# Substitutions in a minibinder against a Fis family transcriptional regulator

The surface covered by the binder was a helix, a neighbouring strand and the tail beyond it, on a Fis family transcriptional regulator from Limnohabitans sp. JirII-31. Structures and outcomes were computed, not measured: each change was judged by how a structure predictor rated the interface.

Target sequence: MAKTTKPNPHMGSSFDDFLKEDGIYEEVQARALKRALAEQLDDAMQSGKISKVSMAQRMATSRSQLDRVLDPSNLSIQLDTLIKAASAVGRTVEIRLKTTPQRTRAKAA

Starting binder, 67 residues: SVSLAALELAYAFANVIARKRPNFKSIDIRVEQGKDSIITTYIVRYDDDDEEYEEKYILTIRLIPNN

Modelled complex:
């Protein structure tokens, strides 16, 4: 886990670790990300016409555990669990943060 | 339309960005939400050495078909 260089934690590493490393990962901020992903997963299941029974089977879990994973208000679910649920509906979650390489002056005349 | 969850995510991350900048001035937020994506653009403005600077951040969350 400590192989990531400190100035540039990016995609392909744990996004949770990036948020935690800088003291940014508060339960409030993490809740917003998890909630957005859970909603998009629910939409993907509906779009693909995948029942919760079928989804739970794909994930080798119970229907009640799946309900907890998809509940946007459930703060105990880890982001990695949501990413694995997306894989069960045939989707890969991409989370990217891009920045400009250098800051620019706002007061250009 | 943009869901409440997407807006909450946009504001949560805006706070993260603003706290990392010296002499923060403002941040503009644009959220674009589709069926399989949430793309949020931030333009943050701050002062450093008596000059005003801006930086752009793009946070992208996508559900991509595996095939």
């Amino acid at each position: 886990m400590a192989k990531t260089t400190k100035p540039n934690p990016h995609m392909g590493s744990s996004f949770d670790d990036f948020l935690k490393e800088d003291g940014i990962y508060e339960e409030v901020q993490a809740r917003a990300l998890k909630r957005a992903l859970a909603e998009q997963l629910d939409d993907a299941m509906q779009s693909g016409k995948i029942s919760k029974v079928s989804m739970a089977q794909r994930m080798a879990t119970s229907r009640s555990q799946l309900d907890r994973v998809l509940d946007p208000s459930n703060l105990s679910i880890q982001l990695d669990t949501l990413i694995k649920a997306a894989s069960a509906v045939g989707r890969t979650v991409e989370i990217r943060l891009k920045t400009t390489p250098q800051r620019t002056r706002a007061k250009a005349a | 339309s943009v869901s409440l969850a997407a807006l909450e995510l946009a504001y949560a991350f805006a706070n993260v960005i603003a706290r990392k900048r010296p002499n923060f001035k403002s941040i503009d937020i644009r959220v674009e939400q589709g069926k399989d994506s949430i793309i949020t653009t931030y333009i943050v403005r701050y002062d450093d050495d008596d000059e005003e600077y801006e930086e752009k951040y793009i946070l992208t969350i996508r559900l991509i078909p595996n095939n």

The binder's first helix lay against target Gln29, Ala32, Leu33, Arg35 and Ala36. Its third strand paired with the target's backbone from Thr92 to Thr100, with further hydrogen bonds along the tail. Each round altered the parent sequence, meaning the best binder so far, and was compared with it.

## Round 1: Ile38 to Tyr, Leu59 to Phe

With Ile38 changed to Tyr and Leu59 to Phe, computed binding went down sharply. Ile38, in the second strand, had rested on target Gln40, and Leu59, in the third, on target Leu97. The variant had no reliable placement; the aromatic rings may have fitted these sites poorly.

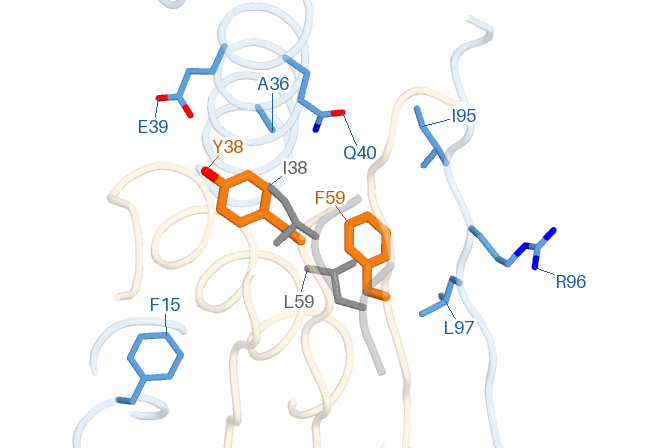
Leu59 to Phe and Ile38 to Tyr near target Leu97 and Gln40, with old side chains gray, new ones orange and target residues blue. Dashes in these pictures mark polar contacts in a single prediction; some don't hold up in repeat predictions, and the text doesn't count them.

## Round 2: Ile38 to Gly, Leu59 to Tyr

Gly at 38 and Tyr at 59 also ranked far worse, leaving the binder's position uncertain. Glycine removed the side chain that met target Gln40 and tends to destabilize strands, while tyrosine brought a polar-tipped ring to the position facing target Leu97. Either could have been responsible.

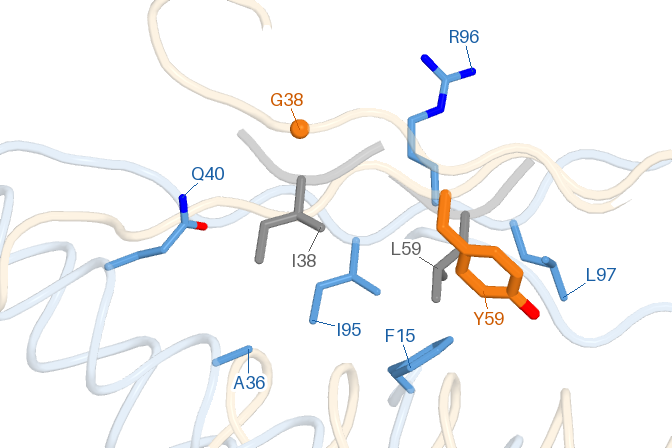
Leu59 to Tyr and Ile38 to Gly, overlaid on the parent's pose, with target Leu97 and Gln40.

## Round 3: Val16 to Phe, Leu59 to Asn, Leu63 to Asn

Changing Val16 to Phe and both Leu59 and Leu63 to Asn made the modelled interaction much weaker, with no dependable complex. Helix residue Val16 had touched target Gln29, and third-strand Leu63 had nestled among target Gln40, Arg91 and Val93. Short, polar asparagines probably could not replace the leucines' hydrophobic packing.

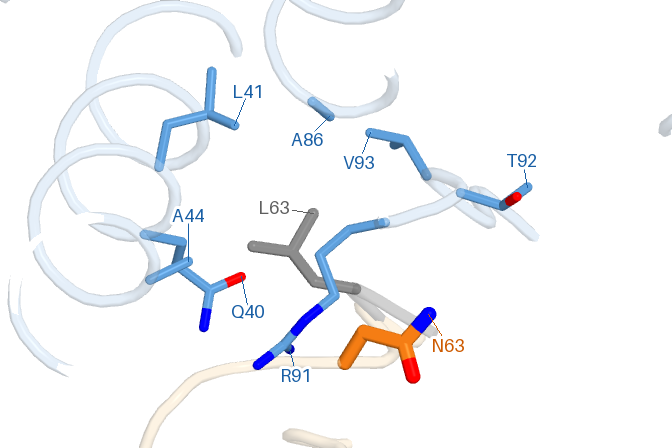
Leu63 to Asn, superimposed on the parent's pose, with target Gln40, Arg91 and Val93.

## Round 4: Lys35 to Arg, Arg62 to Glu

Lys35 to Arg with Arg62 to Glu left computed binding essentially unchanged, and the parent stayed. Loop position 35 traded a glancing contact with target Gln40 for one with target Ser47. Glu62 placed a like charge near target Glu94, replacing a salt bridge, but kept the backbone hydrogen bonding. The strand pairing apparently mattered more than the charge.

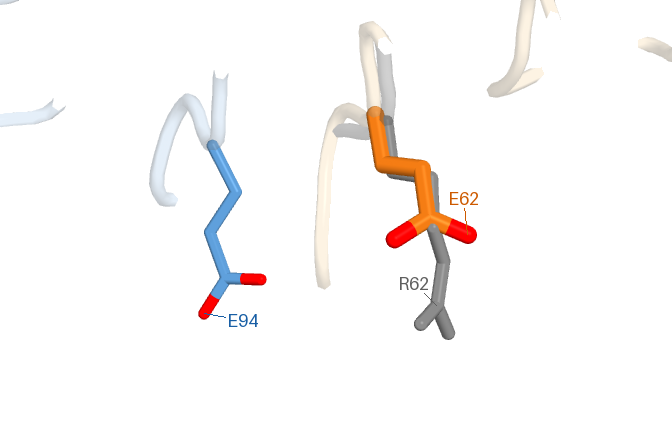
Arg62 to Glu beside target Glu94.

## Round 5: Ala12 to Leu, Tyr53 to Phe, Tyr57 to Asp

The combination of Ala12 to Leu, Tyr53 to Phe and Tyr57 to Asp was far inferior by the score, and no convincing pose emerged. Ala12 had sat against target Gln29, Tyr53 against target Arg103 and Arg105, and Tyr57 over target Leu97 and Thr99. Crowding at 12 or a charge beside the target's leucine could explain the loss.

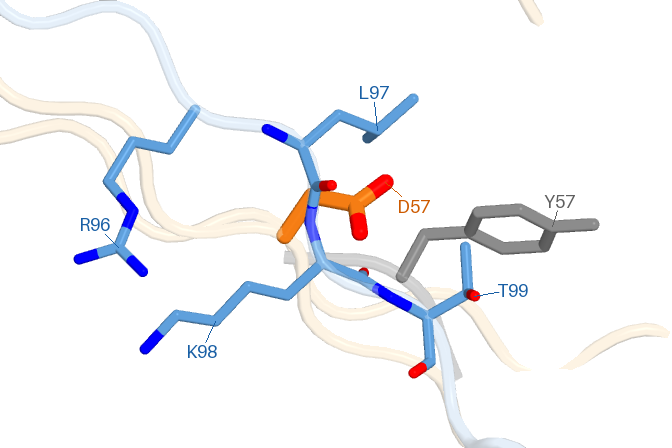
Tyr57 to Asp, placed on the parent's pose, with target Leu97 and Thr99.

## Round 6: Lys20 to Arg, Asp36 to Gln, Ser37 to Gly

Lys20 to Arg, Asp36 to Gln and Ser37 to Gly together ranked about level with the parent, which was retained. Position 20 lost a faint contact with target Asp22, and Gly37 grazed target Gln40 as serine had. Gln36 gave up the loop's salt bridge to target Arg91, suggesting that it was dispensable, although Leu63's new contacts with target Gln40 and Leu41 may have compensated.

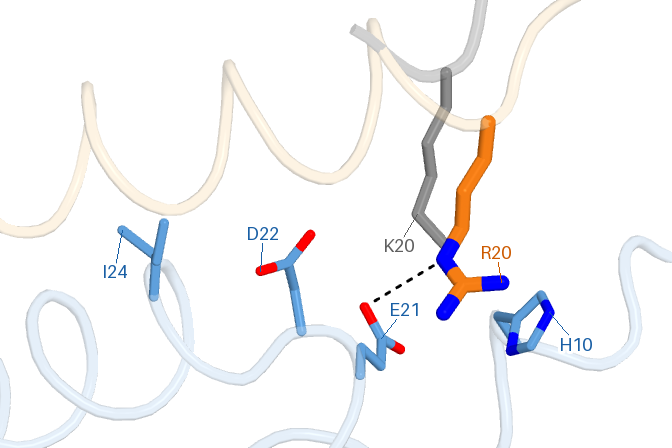
Lys20 to Arg near target Glu21, Asp22 and Ile24.

## Round 7: Asp48 to Thr, Glu54 to Arg, Leu63 to Tyr

A variant with Asp48 to Thr, Glu54 to Arg and Leu63 to Tyr was predicted to bind far more weakly, without a settled position. Asp48 had formed a salt bridge with target Arg103, and Glu54 had paired with the backbone of target Thr104. Removing two acids and adding an arginine may have repelled the basic tail, while tyrosine may have overfilled Leu63's site.

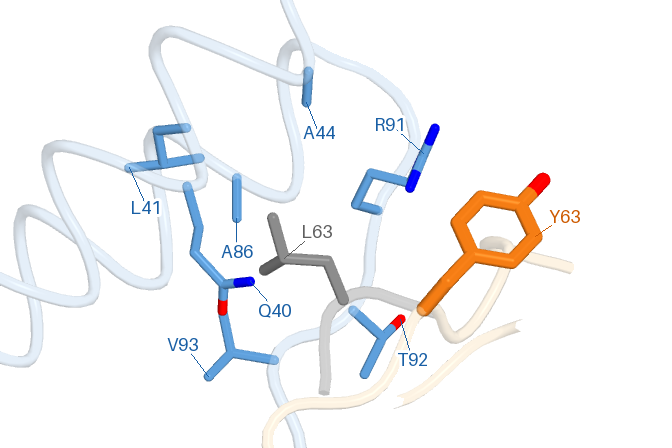
Leu63 to Tyr, overlaid on the parent's pose, among target Gln40, Leu41, Arg91 and Val93.

## Round 8: Val16 to Ile, Lys56 to Pro

After Val16 became Ile and Lys56 became Pro, computed binding went down. Lys56 had paired with the backbone of target Thr100, but proline, which lacks an amide hydrogen, only brushed target Thr99 and Thr100. Ile16 made no lasting contact, and the binder shifted, losing the salt bridge from its Glu8 to target Arg35.

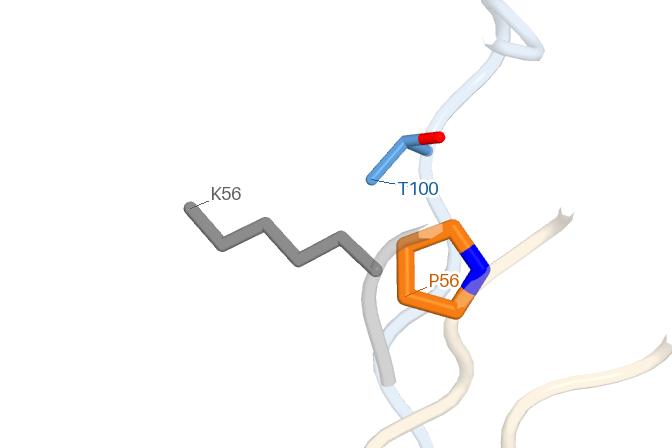
Lys56 to Pro next to target Thr100.

## Round 9: Asp36 to Asn, Leu59 to Gln, Pro65 to Tyr

Asp36 to Asn, Leu59 to Gln and Pro65 to Tyr ranked much worse and gave no trustworthy pose. Asp36 and Pro65 had both contacted target Arg91. Since round 6 had tolerated a neutral residue at 36, the likelier causes were polar glutamine facing target Leu97 or the bulky ring at 65.

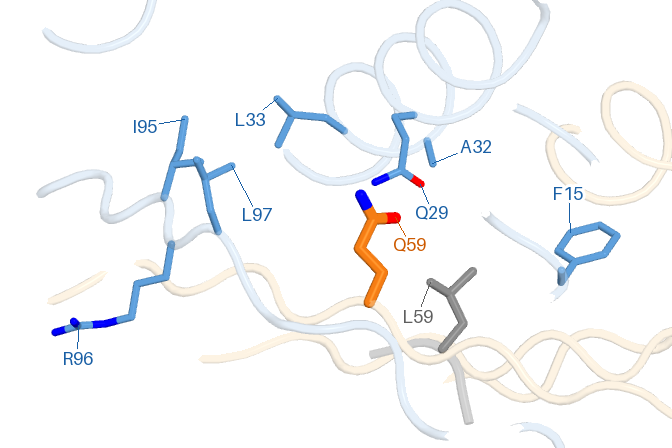
Leu59 to Gln with target Leu33, Ile95 and Leu97.

## Round 10: Glu8 to Leu, Glu52 to Trp

The modelled interaction became much weaker with Glu8 changed to Leu and Glu52 to Trp, and the binder could not be placed reliably. Leucine could not reproduce Glu8's salt bridge to target Arg35. Glu52 had paired with target Ala106, between basic residues that may prefer an acid to a large ring.

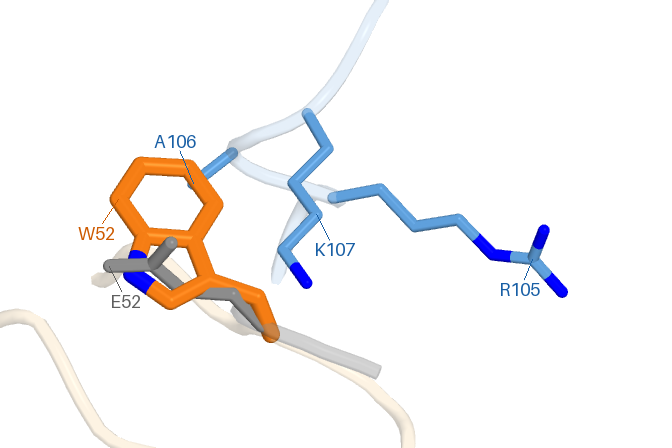
Glu52 to Trp, superimposed on the parent's pose, beside target Arg105, Ala106 and Lys107.

## Round 11: Ile38 to Leu, Tyr46 to Ala, Pro65 to Ile

Substituting Leu for Ile38, Ala for Tyr46 and Ile for Pro65 proved far inferior by the score, with an uncertain pose. The original residues had met target Gln40, Arg103 (only lightly) and Arg91, respectively. These modest contacts did not explain so large a drop; the binder's own fold may have suffered.

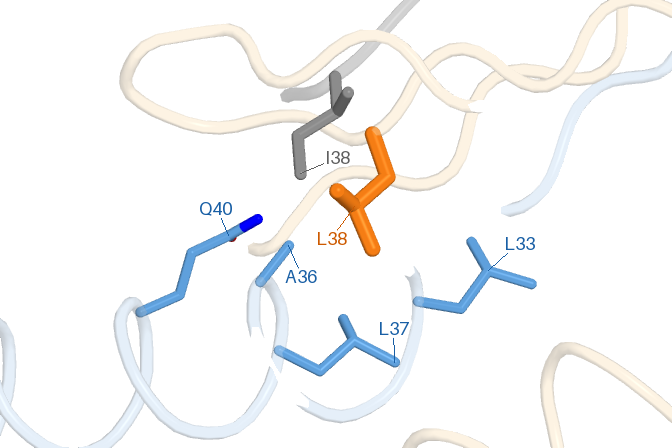
Ile38 to Leu near target Leu33, Ala36, Leu37 and Gln40.

## Round 12: Val16 to Thr, Glu51 to Leu, Arg62 to His

Val16 to Thr, Glu51 to Leu and Arg62 to His ranked worse, and the placement was unreliable. Threonine put a hydroxyl where valine had met target Gln29, and leucine removed an acid that had skimmed target Arg105. Losing Arg62's salt bridge alone seemed an unlikely cause, given round 4.

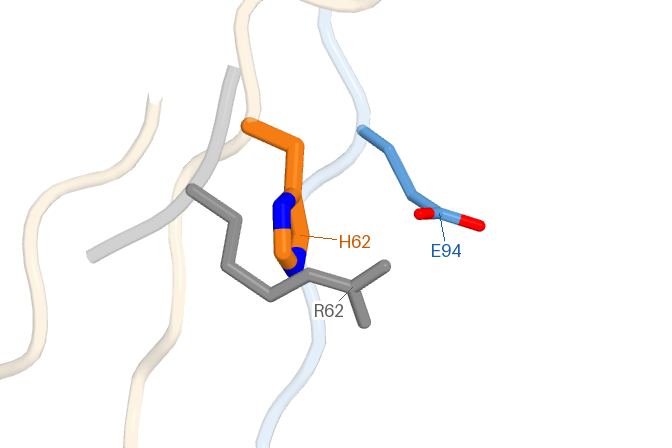
Arg62 to His opposite target Glu94.

## Round 13: Val16 to Trp, Glu54 to Leu, Leu63 to Gln

Computed binding fell steeply with Val16 to Trp, Glu54 to Leu and Leu63 to Gln, and no credible pose remained. Tryptophan may have been too large beside target Gln29, and glutamine too polar beside target Val93. Leucine's effect at 54, near target Ala106, could not be separated from theirs.

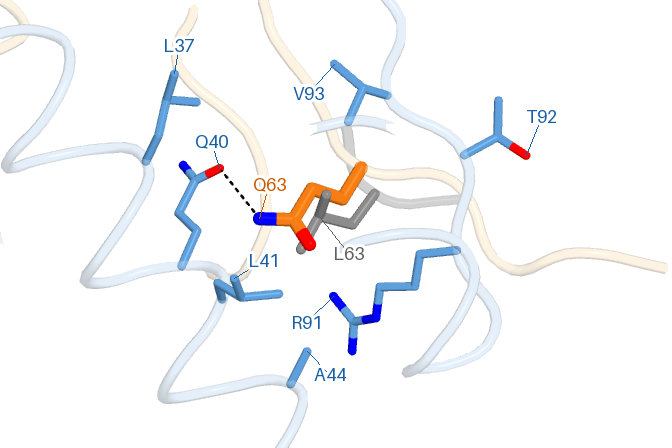
Leu63 to Gln among target Gln40, Leu41, Arg91 and Val93.

## Round 14: Val16 to Ala, Asp36 to Thr, Glu54 to Ala

With Val16 to Ala, Asp36 to Thr and Glu54 to Ala, the binder was predicted to bind more tightly and became the parent sequence. Ala16 met target Phe18 instead of Gln29. Thr36 lightly touched target Gln40 and Arg91, and Ala54 kept the backbone pairing with target Thr104. Binder Ile61 also reached target Leu37. A smaller residue at 16 may have let the helix settle better, consistent with the losses involving larger ones, but no substitution was tested alone.

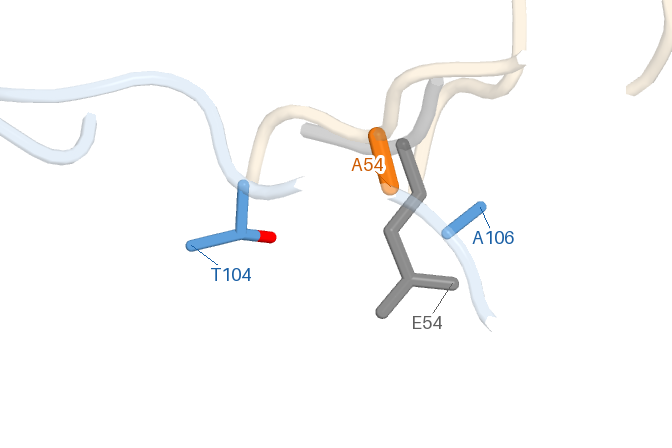
Glu54 to Ala alongside target Thr104 and Ala106.

## Round 15: Asn15 to Met, Ile61 to Val

Asn15 to Met and Ile61 to Val made the modelled interaction much stronger, and both were carried forward. Helix residue Asn15 had made no lasting contact, whereas methionine packed against target Tyr25, a good partner for its flexible, nonpolar chain. Third-strand Val61 lost target Ile95, kept target Leu33 and Leu37, and gained a backbone hydrogen bond to target Gln40. Binder Phe13 now reached target Leu33, and Thr36 hydrogen-bonded to target Arg91. This suggested a closer overall fit, to which either substitution could have contributed.

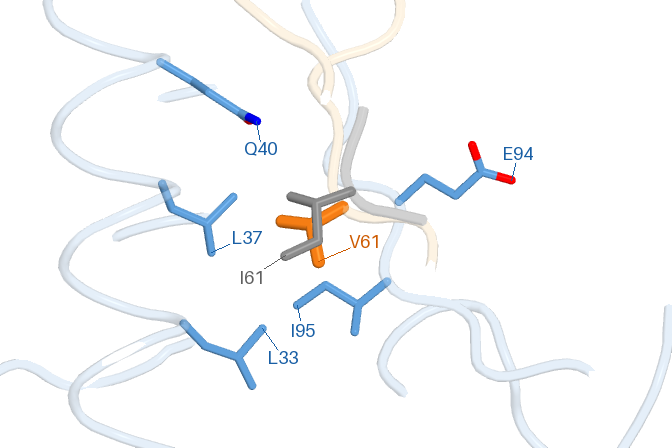
Ile61 to Val with target Leu33, Leu37, Gln40 and Ile95.

## Round 16: Phe13 to Val, Arg62 to His

Phe13 to Val with Arg62 to His ranked far worse than the new parent. Phenylalanine had reached from the helix to target Gln29 and Leu33, while valine held neither. His62 kept its backbone pairing with target Glu94 and replaced the salt bridge with a hydrogen bond. The missing ring was the likelier cause, although histidine had also featured in round 12's loss.

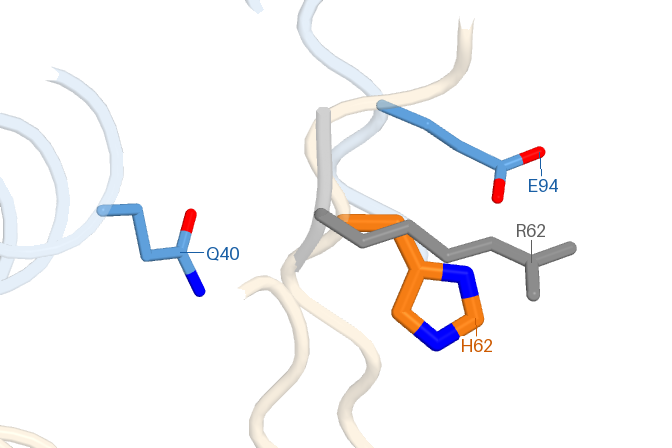
Arg62 to His with target Gln40 and Glu94.

## Round 17: Glu55 to Met, Lys56 to Gln, Leu63 to Glu

Glu55 to Met, Lys56 to Gln and Leu63 to Glu sent computed binding far down and left the pose unresolved. Glu55 had lacked a stable contact, and Lys56 had bonded to target Thr99 and Thr100 through the backbone, which glutamine could also do. Suspicion therefore fell on the charge at 63, where leucine had packed against target Leu41 and Val93.

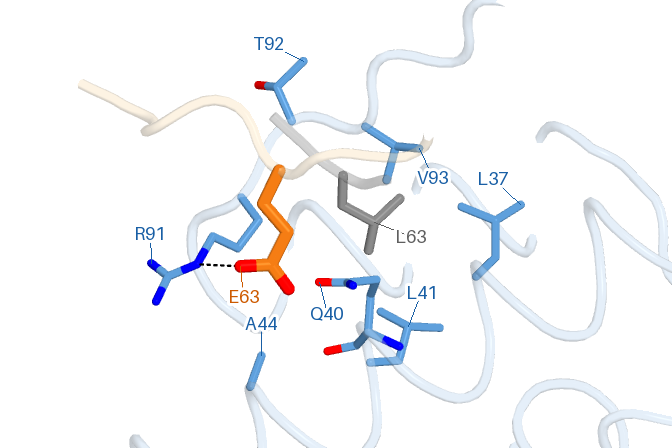
Leu63 to Glu amid target Gln40, Leu41, Arg91 and Val93.

## Round 18: Ala12 to Leu, Ile43 to Leu, Ile64 to His

The variant carrying Ala12 to Leu, Ile43 to Leu and Ile64 to His was predicted to bind much more weakly, with no clear placement. Ala12 had fitted against target Val28 and Gln29, where leucine may have lacked room, as in round 5. Ile64 had paired with target Thr92 and leaned on target Glu94, while Ile43 had no persistent target contact.

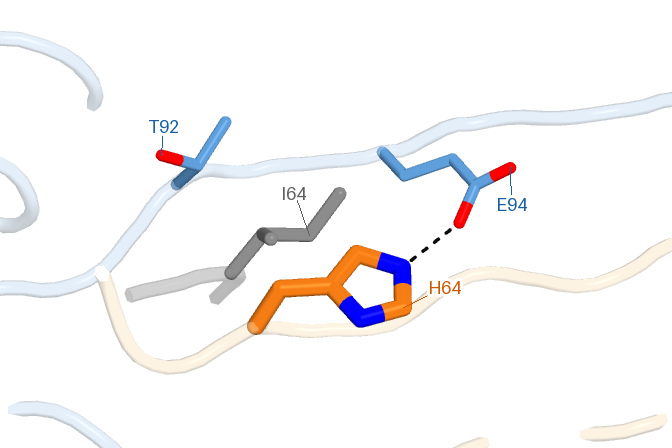
Ile64 to His near target Thr92 and Glu94.

## Round 19: Leu9 to Ile, Ile38 to Val, Glu52 to Phe

Leu9 to Ile, Ile38 to Val and Glu52 to Phe were together far inferior by the score, again without a reliable pose. Leu9 had packed against target Ala32 and Leu33, and isoleucine's branching near the backbone may have suited that helical site less well. Ile38 had only grazed target Ala36 and Gln40. Phe52, like tryptophan earlier, replaced an acid beside the basic tail.

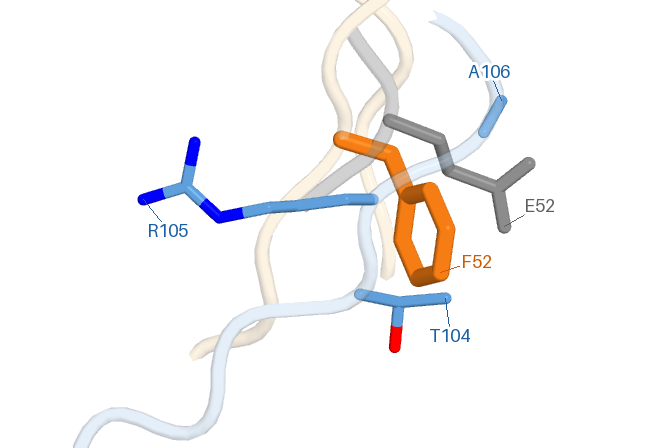
Glu52 to Phe, placed on the parent's pose, with target Thr104, Arg105 and Ala106.

## What the predictions favor for this target

The best design came from round 15. It carried Met15, Ala16, Thr36, Ala54 and Val61, ranked far better than the start and had a confidently predicted interface.

Final binder: SVSLAALELAYAFAMAIARKRPNFKSIDIRVEQGKTSIITTYIVRYDDDDEEYAEKYILTVRLIPNN

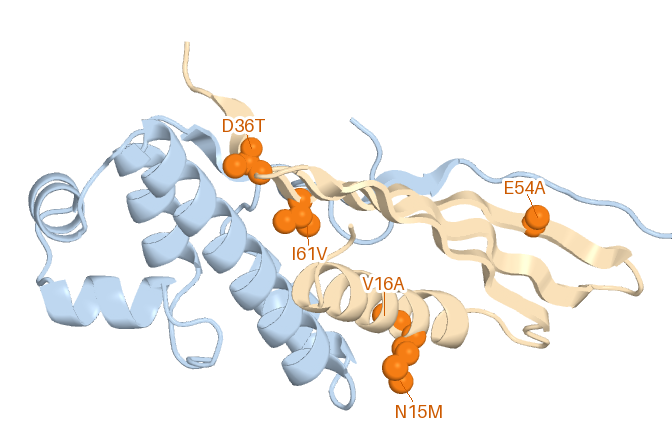
The final complex, with the target pale blue, the binder pale orange and side chains that differ from the start as orange spheres.

The predictions favored a binder strand paired with target Thr92 through Thr100, with hydrophobic side chains along it: Tyr57 and Leu59 against target Leu97, Val61 against target Leu33 and Leu37, and Leu63 against target Leu41 and Val93. On the binder's helix, they favored small residues at 12 and 16, Leu9 and Phe13 over target Leu33, and nonpolar Met15 on target Tyr25. The final model also paired binder Glu8, Arg19 and Glu51 with target Arg35, Asp22 and Arg105, respectively, whereas the starting salt bridges from positions 36 and 62 appeared dispensable.

Because substitutions came in groups, these preferences remain inferences. The predictions argued against polar or aromatic replacements at 59 and 63, bulk at 12 and 16, a small side chain at 13, aromatic rings at 52 and proline at 56 in the pairing strand.